The target is an MbcA/ParS/Xre antitoxin family protein from Pseudoalteromonas: MSDNVLDIAKLGQFCVKYFGNIENFNGWLDTPVLLFNGEPPRRYMNSIRGRELIKQAVNKLKYSHTA

The starting binder is a nanobody: QVQLVESGGGLVQPGGSLRLSCAASGSISSISLMGWYRQAPGKQRELVAHIDSYGDTNYADSVKGRFTISRDNAKNTVYLQMNSLKPEDTAVYYCNEEPLYYDEDSGRLRSDRDSWGQGTQVTVSS

Predicted complex (target, then binder):
Amino acid sequence: MSDNVLDIAKLGQFCVKYFGNIENFNGWLDTPVLLFNGEPPRRYMNSIRGRELIKQAVNKLKYSHTA
Amino acid sequence: QVQLVESGGGLVQPGGSLRLSCAASGSISSISLMGWYRQAPGKQRELVAHIDSYGDTNYADSVKGRFTISRDNAKNTVYLQMNSLKPEDTAVYYCNEEPLYYDEDSGRLRSDRDSWGQGTQVTVSS
């Protein structure tokens, strides 16, 4: 759906600023994360709730200054 | 590819204020990261501020607390409010638009070529 594609692109704009570049964000999306039950966050990109979880996870990284 | 036109530059005294506008010829869609950059003579172009499609902002340390970036998607326009201007803020200011896409075929996010305005001169008299 074009709306899903746009929503993913918007999430990308938010997240990429934290990761420095698109390749780092794409790499993080493929890295198993405990918050996502040991699964890659990429598996969660195609639902509204999954994208909310990704944004929340990135916000936590941003405030912890782990960039 | 959108075209960007900056306006609002000029000559101002130290401590003064200016508001820059960046009008886009097309939609500055929700997939575009918008920004202001500046270039002083003999120096490299540097980031001033970014604003994303959620309205979240990022600023260079040298302008934090003095400059505010905003966007009006209905008008396809991005603004830079510059307060407490200093001589070191003297530069040509450029608006930038960076499209980000989700490529369904690869499942990866991609960046496309930036669009840049022609610039507007800001001069803070010393």
């Amino acid at each position: 759906m074009s709306d899903n594609v746009l929503d993913i692109a918007k999430l990308g704009q938010f997240c990429v600023k934290y990761f420095g570049n698109i390749e780092n964000f794409n790499g993080w999306l493929d890295t198993p994360v405990l918050l996502f039950n040991g699964e890659p966050p990429r598996r969660y990109m195609n639902s509204i709730r999954g994208r909310e979880l990704i944004k929340q996870a990135v916000n936590k990284l941003k405030y912890s200054h782990t960039a | 590819q959108v075209q960007l036109v900056e306006s609002g530059g000029g000559l101002v005294q130290p401590g003064g204020s200016l508001r820059l506008s960046c009008a886009a010829s097309g939609s500055i869609s929700s997939i575009s990261l918008m920004g202001w950059y500046r270039q002083a003579p003999g120096k490299q172009r540097e980031l001033v501020a970014h604003i994303d499609s959620y309205g979240d902002t990022n600023y260079a340390d040298s302008v934090k607390g003095r400059f505010t970036i905003s966007r009006d998607n209905a008008k396809n326009t991005v603004y830079l409010q510059m307060n407490s201007l200093k001589p070191e803020d003297t530069a040509v200011y450029y608006c930038n638009e960076e499209p980000l896409y989700y490529d369904e075929d690869s499942g990866r996010l991609r960046s496309d070529r930036d669009s840049w305005g022609q610039g507007t001169q800001v001069t803070v008299s010393s």

The site is mostly helical. The binder's CDR1 and CDR2 meet the target's stretch from Leu6 to Lys17, which includes Lys10 and Gln13, while CDR3 reaches Val5, Ile8, Phe25, Asn26 and Met45. Numbering is sequential along each chain, and every change is to the binder. All structures and outcomes come from computation; none is measured experimentally.

## Design 1

Y102I/S111W replaces CDR3's Tyr102, which packs against the target's Val5, Ile8 and Met45, and Ser111, which grazes its Ile22. The design comes out far behind in the prediction, with no reliable binding mode. Isoleucine may underfill the hydrophobic patch, or tryptophan may crowd its surroundings.

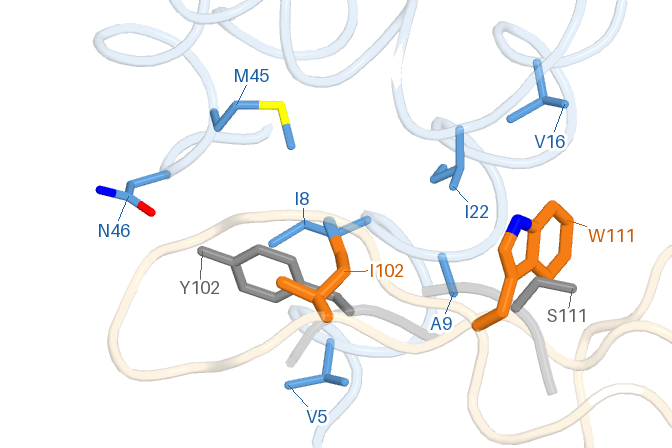
Y102I/S111W near the target's Val5, Ile8, Ile22 and Met45, with old side chains gray, new ones orange and target residues blue. Dashes in these pictures mark polar contacts in a single prediction; the text counts only contacts that most of the models share.

## Design 2

I31L/Y102R/S111E changes the same CDR3 positions, plus CDR1's Ile31, which rests on the target's Leu6 and Ala9. The prediction puts it far behind the parent sequence and cannot place it confidently. Arginine's charge plausibly suits the patch around the target's Ile8 poorly, though the other changes may contribute.

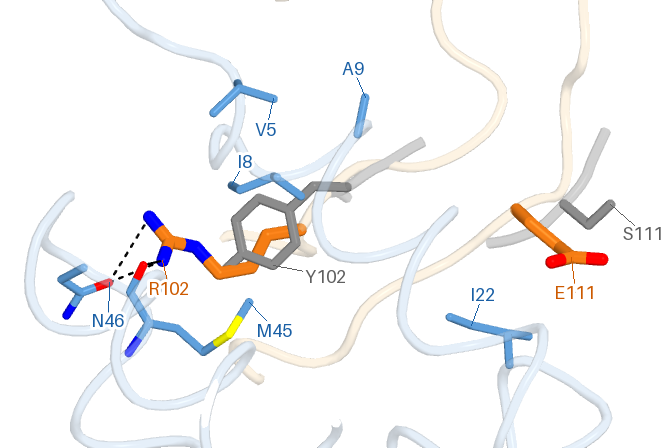
Y102R and S111E near the target's Val5, Ile8, Ile22 and Met45.

## Design 3

In S30H/L33D/R108G, Ser30 and Leu33 brush the target's Gln13, and Leu33 also its Lys17. Arg108 forms salt bridges with the target's Glu23 and Asp30, packs on Asn26 and lies near the like-charged Arg42. This design falls far behind, lacking a dependable pose. Glycine may loosen CDR3, and aspartate may sit badly at the helix face.

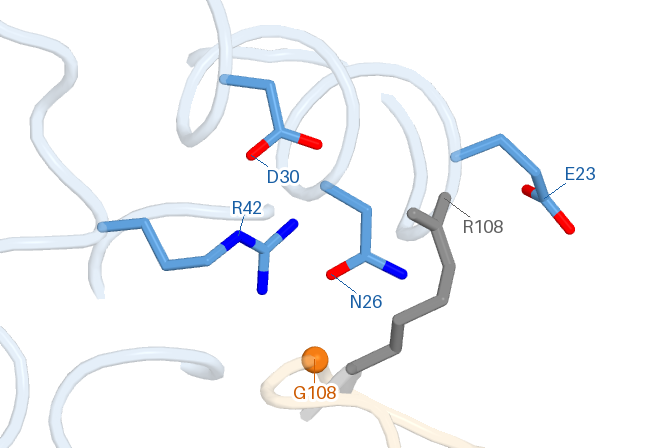
R108G beside the target's Glu23, Asn26, Asp30 and Arg42.

## Design 4

S53D/Y54D/T57Y alters CDR2, where Ser53 makes a backbone hydrogen bond to the target's Gln13, Tyr54 leans on its Lys10, and Thr57 has no lasting contact. It comes out ahead in the prediction and becomes the parent sequence.

Both aspartates form salt bridges with the target's Lys10, Asp53 hydrogen-bonds to its Gln13, and Tyr57 adds a backbone hydrogen bond to its Tyr18. Elsewhere, the binder's Ile31 gains the target's Gln13 and Arg108 loses its Glu23. Charge pairing probably helps, though no change is tested alone.

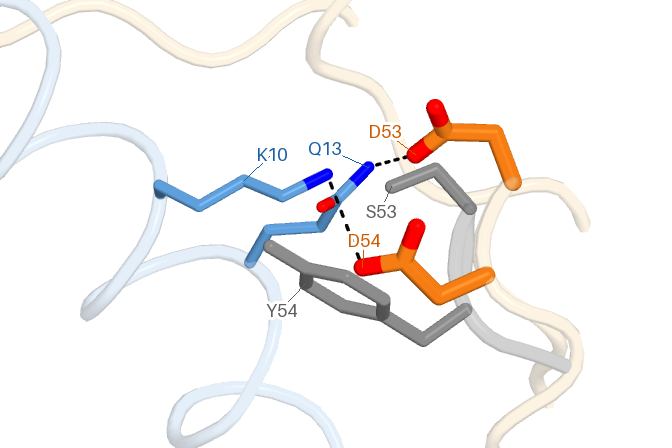
S53D and Y54D beside the target's Lys10 and Gln13.

## Design 5

I31S/L33Y/N58W replaces Ile31, now on the target's Ala9 and Gln13, and Leu33, on its Gln13 and Val16. Asn58 packs on the target's Lys17 and Tyr18 and hydrogen-bonds to the Lys17 backbone. The result is far behind, with no trustworthy complex. Serine offers less packing surface, and the large rings may not fit.

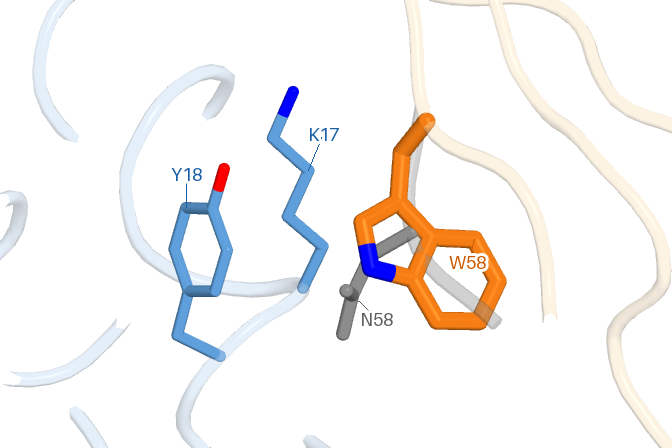
N58W next to the target's Lys17 and Tyr18.

## Design 6

Y102E/R110L exchanges the tyrosine lying on the target's Val5, Ile8 and Met45, and an arginine skimming its Ile22. The prediction leaves it far behind and its placement unresolved. Putting a carboxylate against hydrophobic side chains is the likelier cost.

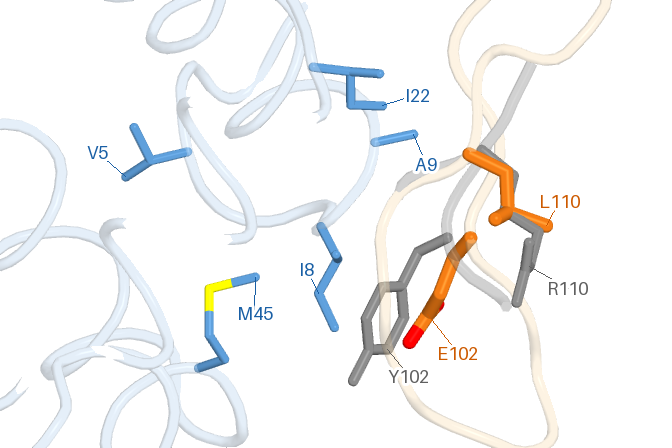
Y102E/R110L near the target's Val5, Ile8, Ile22 and Met45.

## Design 7

L33D/Y57I changes Leu33, packed on the target's Gln13 and Val16, and Tyr57, with its backbone bond to the target's Tyr18. It ends far behind, without a convincing pose. Aspartate is a poor partner for valine, and branched isoleucine could disturb the CDR2 backbone.

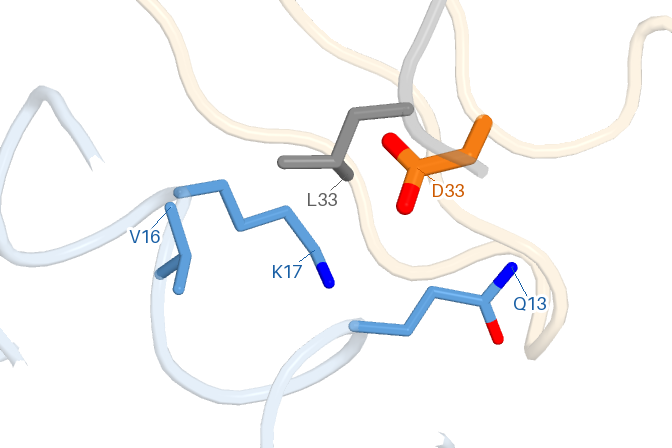
L33D near the target's Gln13, Val16 and Lys17.

## Design 8

D53R/R110K replaces Asp53, bonded to the target's Lys10 and Gln13, and Arg110, at the edge of its Ile22. The prediction places it ahead, and both changes pass into the parent sequence.

Arg53 only grazes the target's Gln13, and Lys110 its Ile22. The binder's Asp54, however, gains a hydrogen bond to that Gln13, and Ile31 now packs on the target's Lys10. One aspartate apparently suffices here, and removing its like-charged neighbour may let the loop settle.

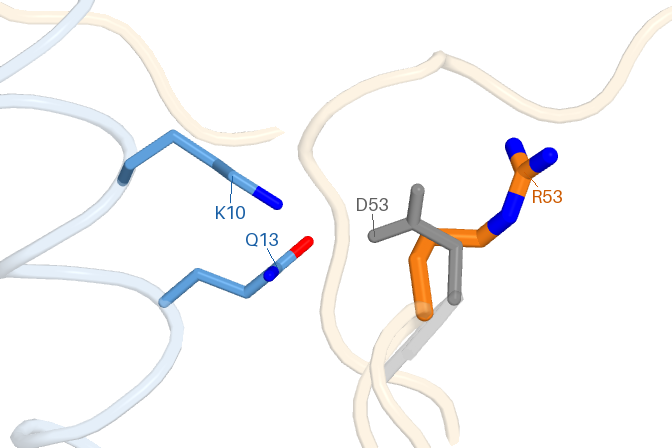
D53R beside the target's Lys10 and Gln13.

## Design 9

Y57R/L100W/E104D involves Tyr57, bonded to the target's Tyr18; Leu100, against its Gln13 and Ile22; and Glu104, against its Val5. It comes out far behind, and no pose is credible. Tryptophan may be too large between the target's helices, and arginine may be repelled by its Lys17.

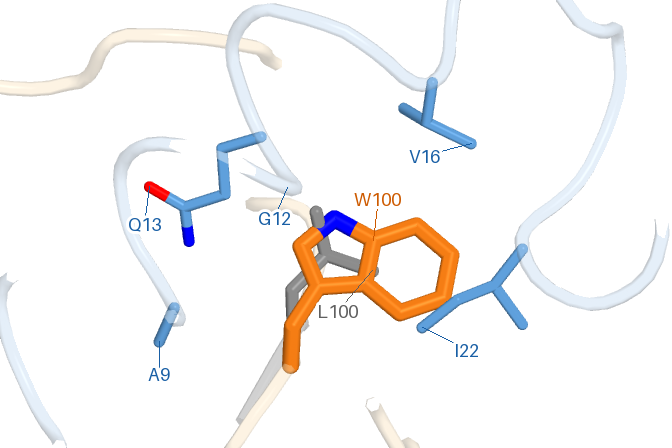
L100W among the target's Gly12, Gln13, Val16 and Ile22.

## Design 10

I28L/R108L changes Ile28, which has no regular contact, and Arg108, which packs on the target's Asn26 near its Arg42. The design comes out level in the prediction, so the parent sequence stays. Leu28 remains away from the target, and Leu108 still packs on its Asn26. Packing may therefore matter more than charge at 108.

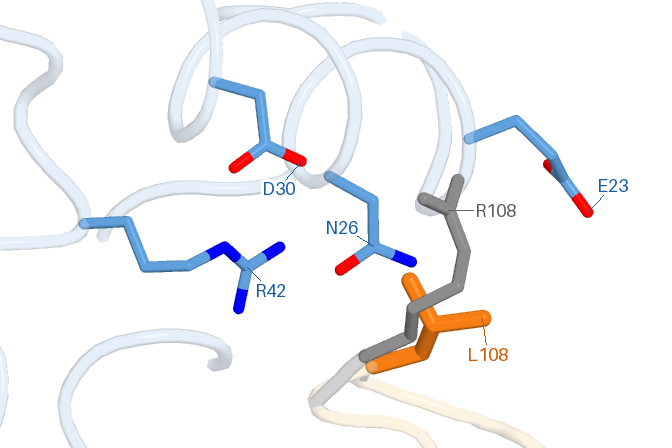
R108L beside the target's Asn26, Asp30 and Arg42.

## Design 11

Y57E/K110D puts acids in place of Tyr57, backbone-bonded to the target's Tyr18, and Lys110, which brushes its Ile22. This one comes out behind. Glu57 only skims the target's Lys17 and Tyr18, Asp110 stays marginal, and Asp54 loses its bond to the target's Gln13. The tyrosine side chain may help hold CDR2 in position.

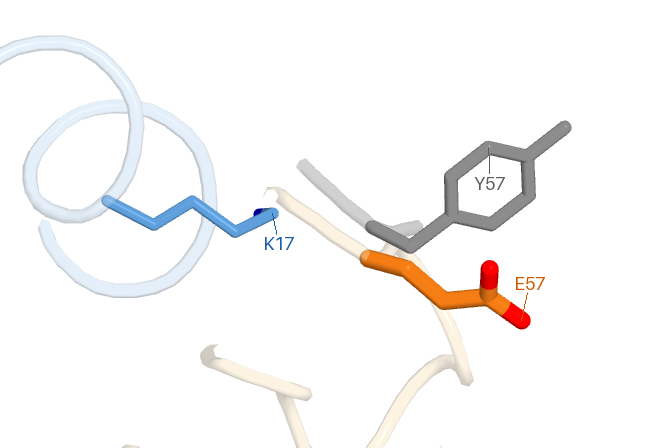
Y57E near the target's Lys17.

## Design 12

L33E/E104I replaces Leu33, now against the target's Val16 and Lys17, and Glu104, against its Val5. The prediction has it far behind. The pose shifts: Glu33 finds no steady partner, and Ile31 leaves the target's Ala9, Lys10 and Gln13. Ile104 keeps the contact with the target's Val5, so glutamate at 33 is the likelier cause.

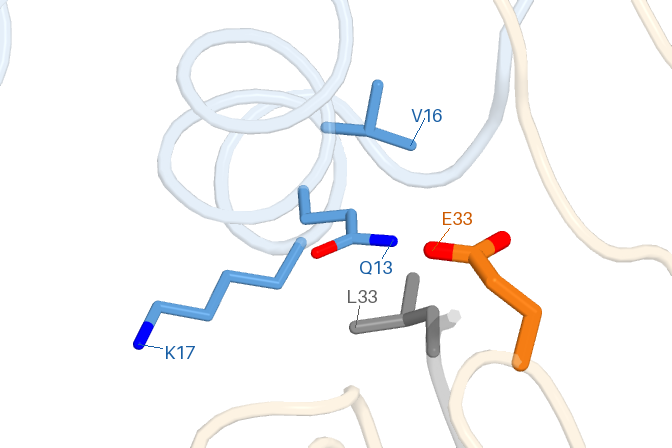
L33E near the target's Gln13, Val16 and Lys17.

## Design 13

D52A/R108H changes Asp52, which packs on the target's Gln13 and forms a salt bridge with its Lys17, and Arg108, on its Asn26. It lands far behind, with its docking uncertain. Since leucine is tolerated at 108, suspicion falls mainly on the loss of Asp52's charge.

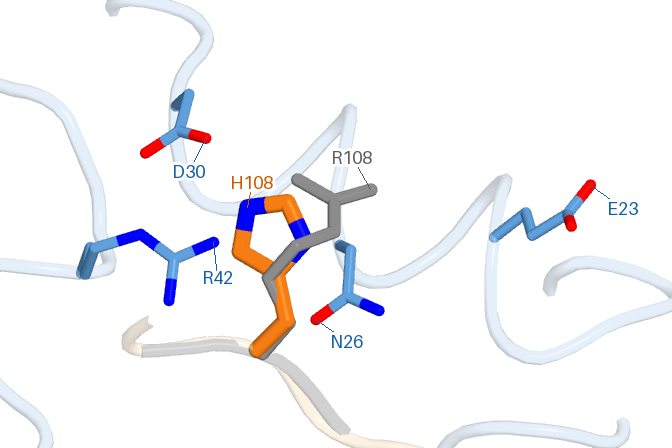
R108H beside the target's Asn26, Asp30 and Arg42.

## Design 14

L33F/Y57I/K110R revisits Leu33, on the target's Val16 and Lys17; Tyr57, bonded to its Tyr18; and Lys110, near its Ile22. The design comes out far behind in the prediction.

Phe33 packs on the target's Gln13 instead, Ile57 loses the backbone bond, and Arg110 remains peripheral. CDR3 gains some packing, but the binder's His50 and Asp52 let go of the target's Lys17, and Asp56 of its Phe14. The changes at 33 and 57 may together dislodge CDR2.

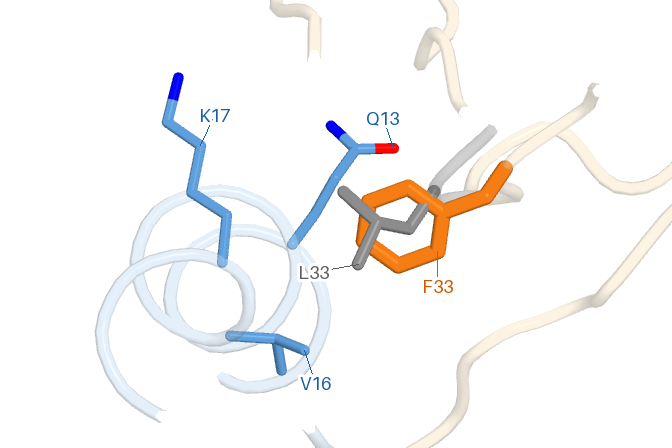
L33F near the target's Gln13, Val16 and Lys17.

## Design 15

D52Q/R108H/K110Y replaces Asp52, paired with the target's Lys17; Arg108, on its Asn26; and Lys110, grazing its Ile22. It finishes far behind. Gln52 hydrogen-bonds to the backbone of the target's Gln13 but forms no salt bridge, and CDR1 loses packing. His108 rests on the target's Asn26 and Arg42, while Tyr110 hardly engages. A neutral amide seems unable to replace the charge, although His108 is also shared with design 13.

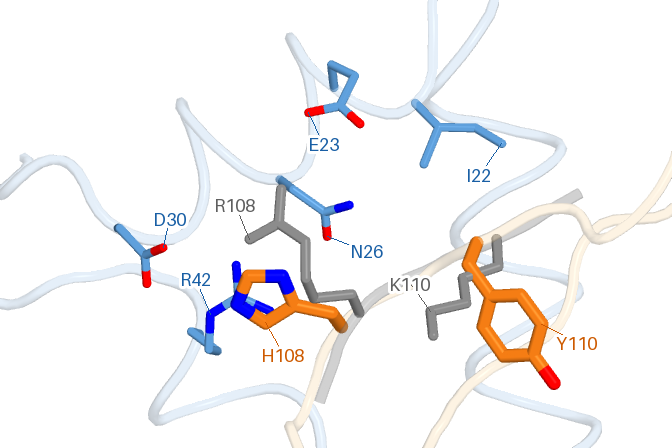
R108H and K110Y near the target's Ile22, Asn26 and Arg42.

## Design 16

I28L/E98I/L100I changes Ile28, clear of the target; Glu98, on the target's Ile22; and Leu100, on its Gln13 and Ile22. It comes out ahead in the prediction, and all the changes are kept.

Leu28 still makes no steady contact, and Ile98 only brushes the target's Ile22. Ile100 now packs on the target's Gly12 and Val16, Leu109 on its Ile8, and Arg53 on its Gln13. Isoleucine may fit the space glycine leaves on the helix, and removing a charge beside the target's Ile22 may also help.

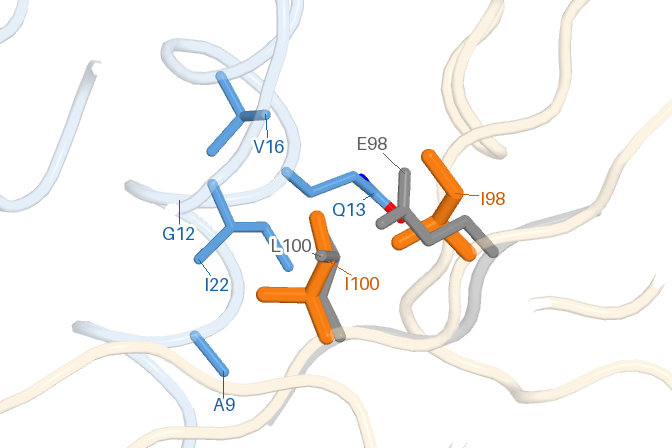
E98I and L100I near the target's Gly12, Val16 and Ile22.

## What the target wants

Design 16 is the best overall, far ahead of the start in the prediction, with a moderately confident interface. It carries I28L/S53R/Y54D/T57Y/E98I/L100I/R110K: QVQLVESGGGLVQPGGSLRLSCAASGSLSSISLMGWYRQAPGKQRELVAHIDRDGDYNYADSVKGRFTISRDNAKNTVYLQMNSLKPEDTAVYYCNEIPIYYDEDSGRLKSDRDSWGQGTQVTVSS

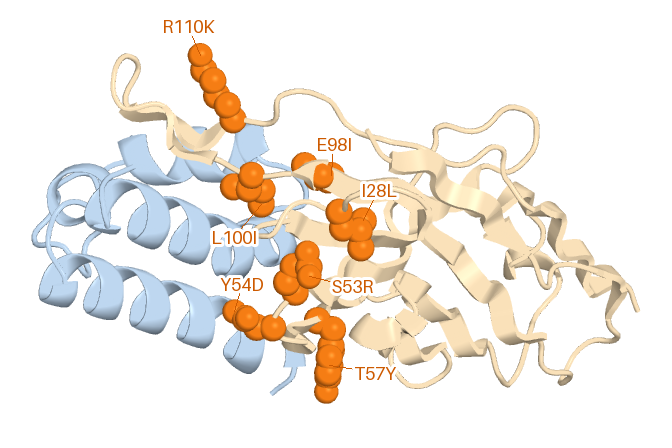
The final complex, with the target pale blue, the binder pale orange and side chains differing from the start as orange spheres.

The predictions favor acids facing the target's lysines: Asp52 for Lys17 and Asp54 for Lys10. They favor aliphatic side chains along that helix, with Ile31 on the target's Ala9, Leu33 on its Val16 and Ile100 on its Gly12 and Val16. Tyr102 covers the target's Val5, Ile8 and Met45, Leu109 packs on its Ile8 and Phe25, and Tyr57 and Asn58 hold the edge at its Tyr18. Position 53 needs no acid, and 108 accepts leucine.

The predictions argue against acids or aromatics at 33, neutral residues at 52, replacing Tyr57 or Tyr102, and tryptophan at 100. Every design combines changes, so these preferences for single positions remain inferences.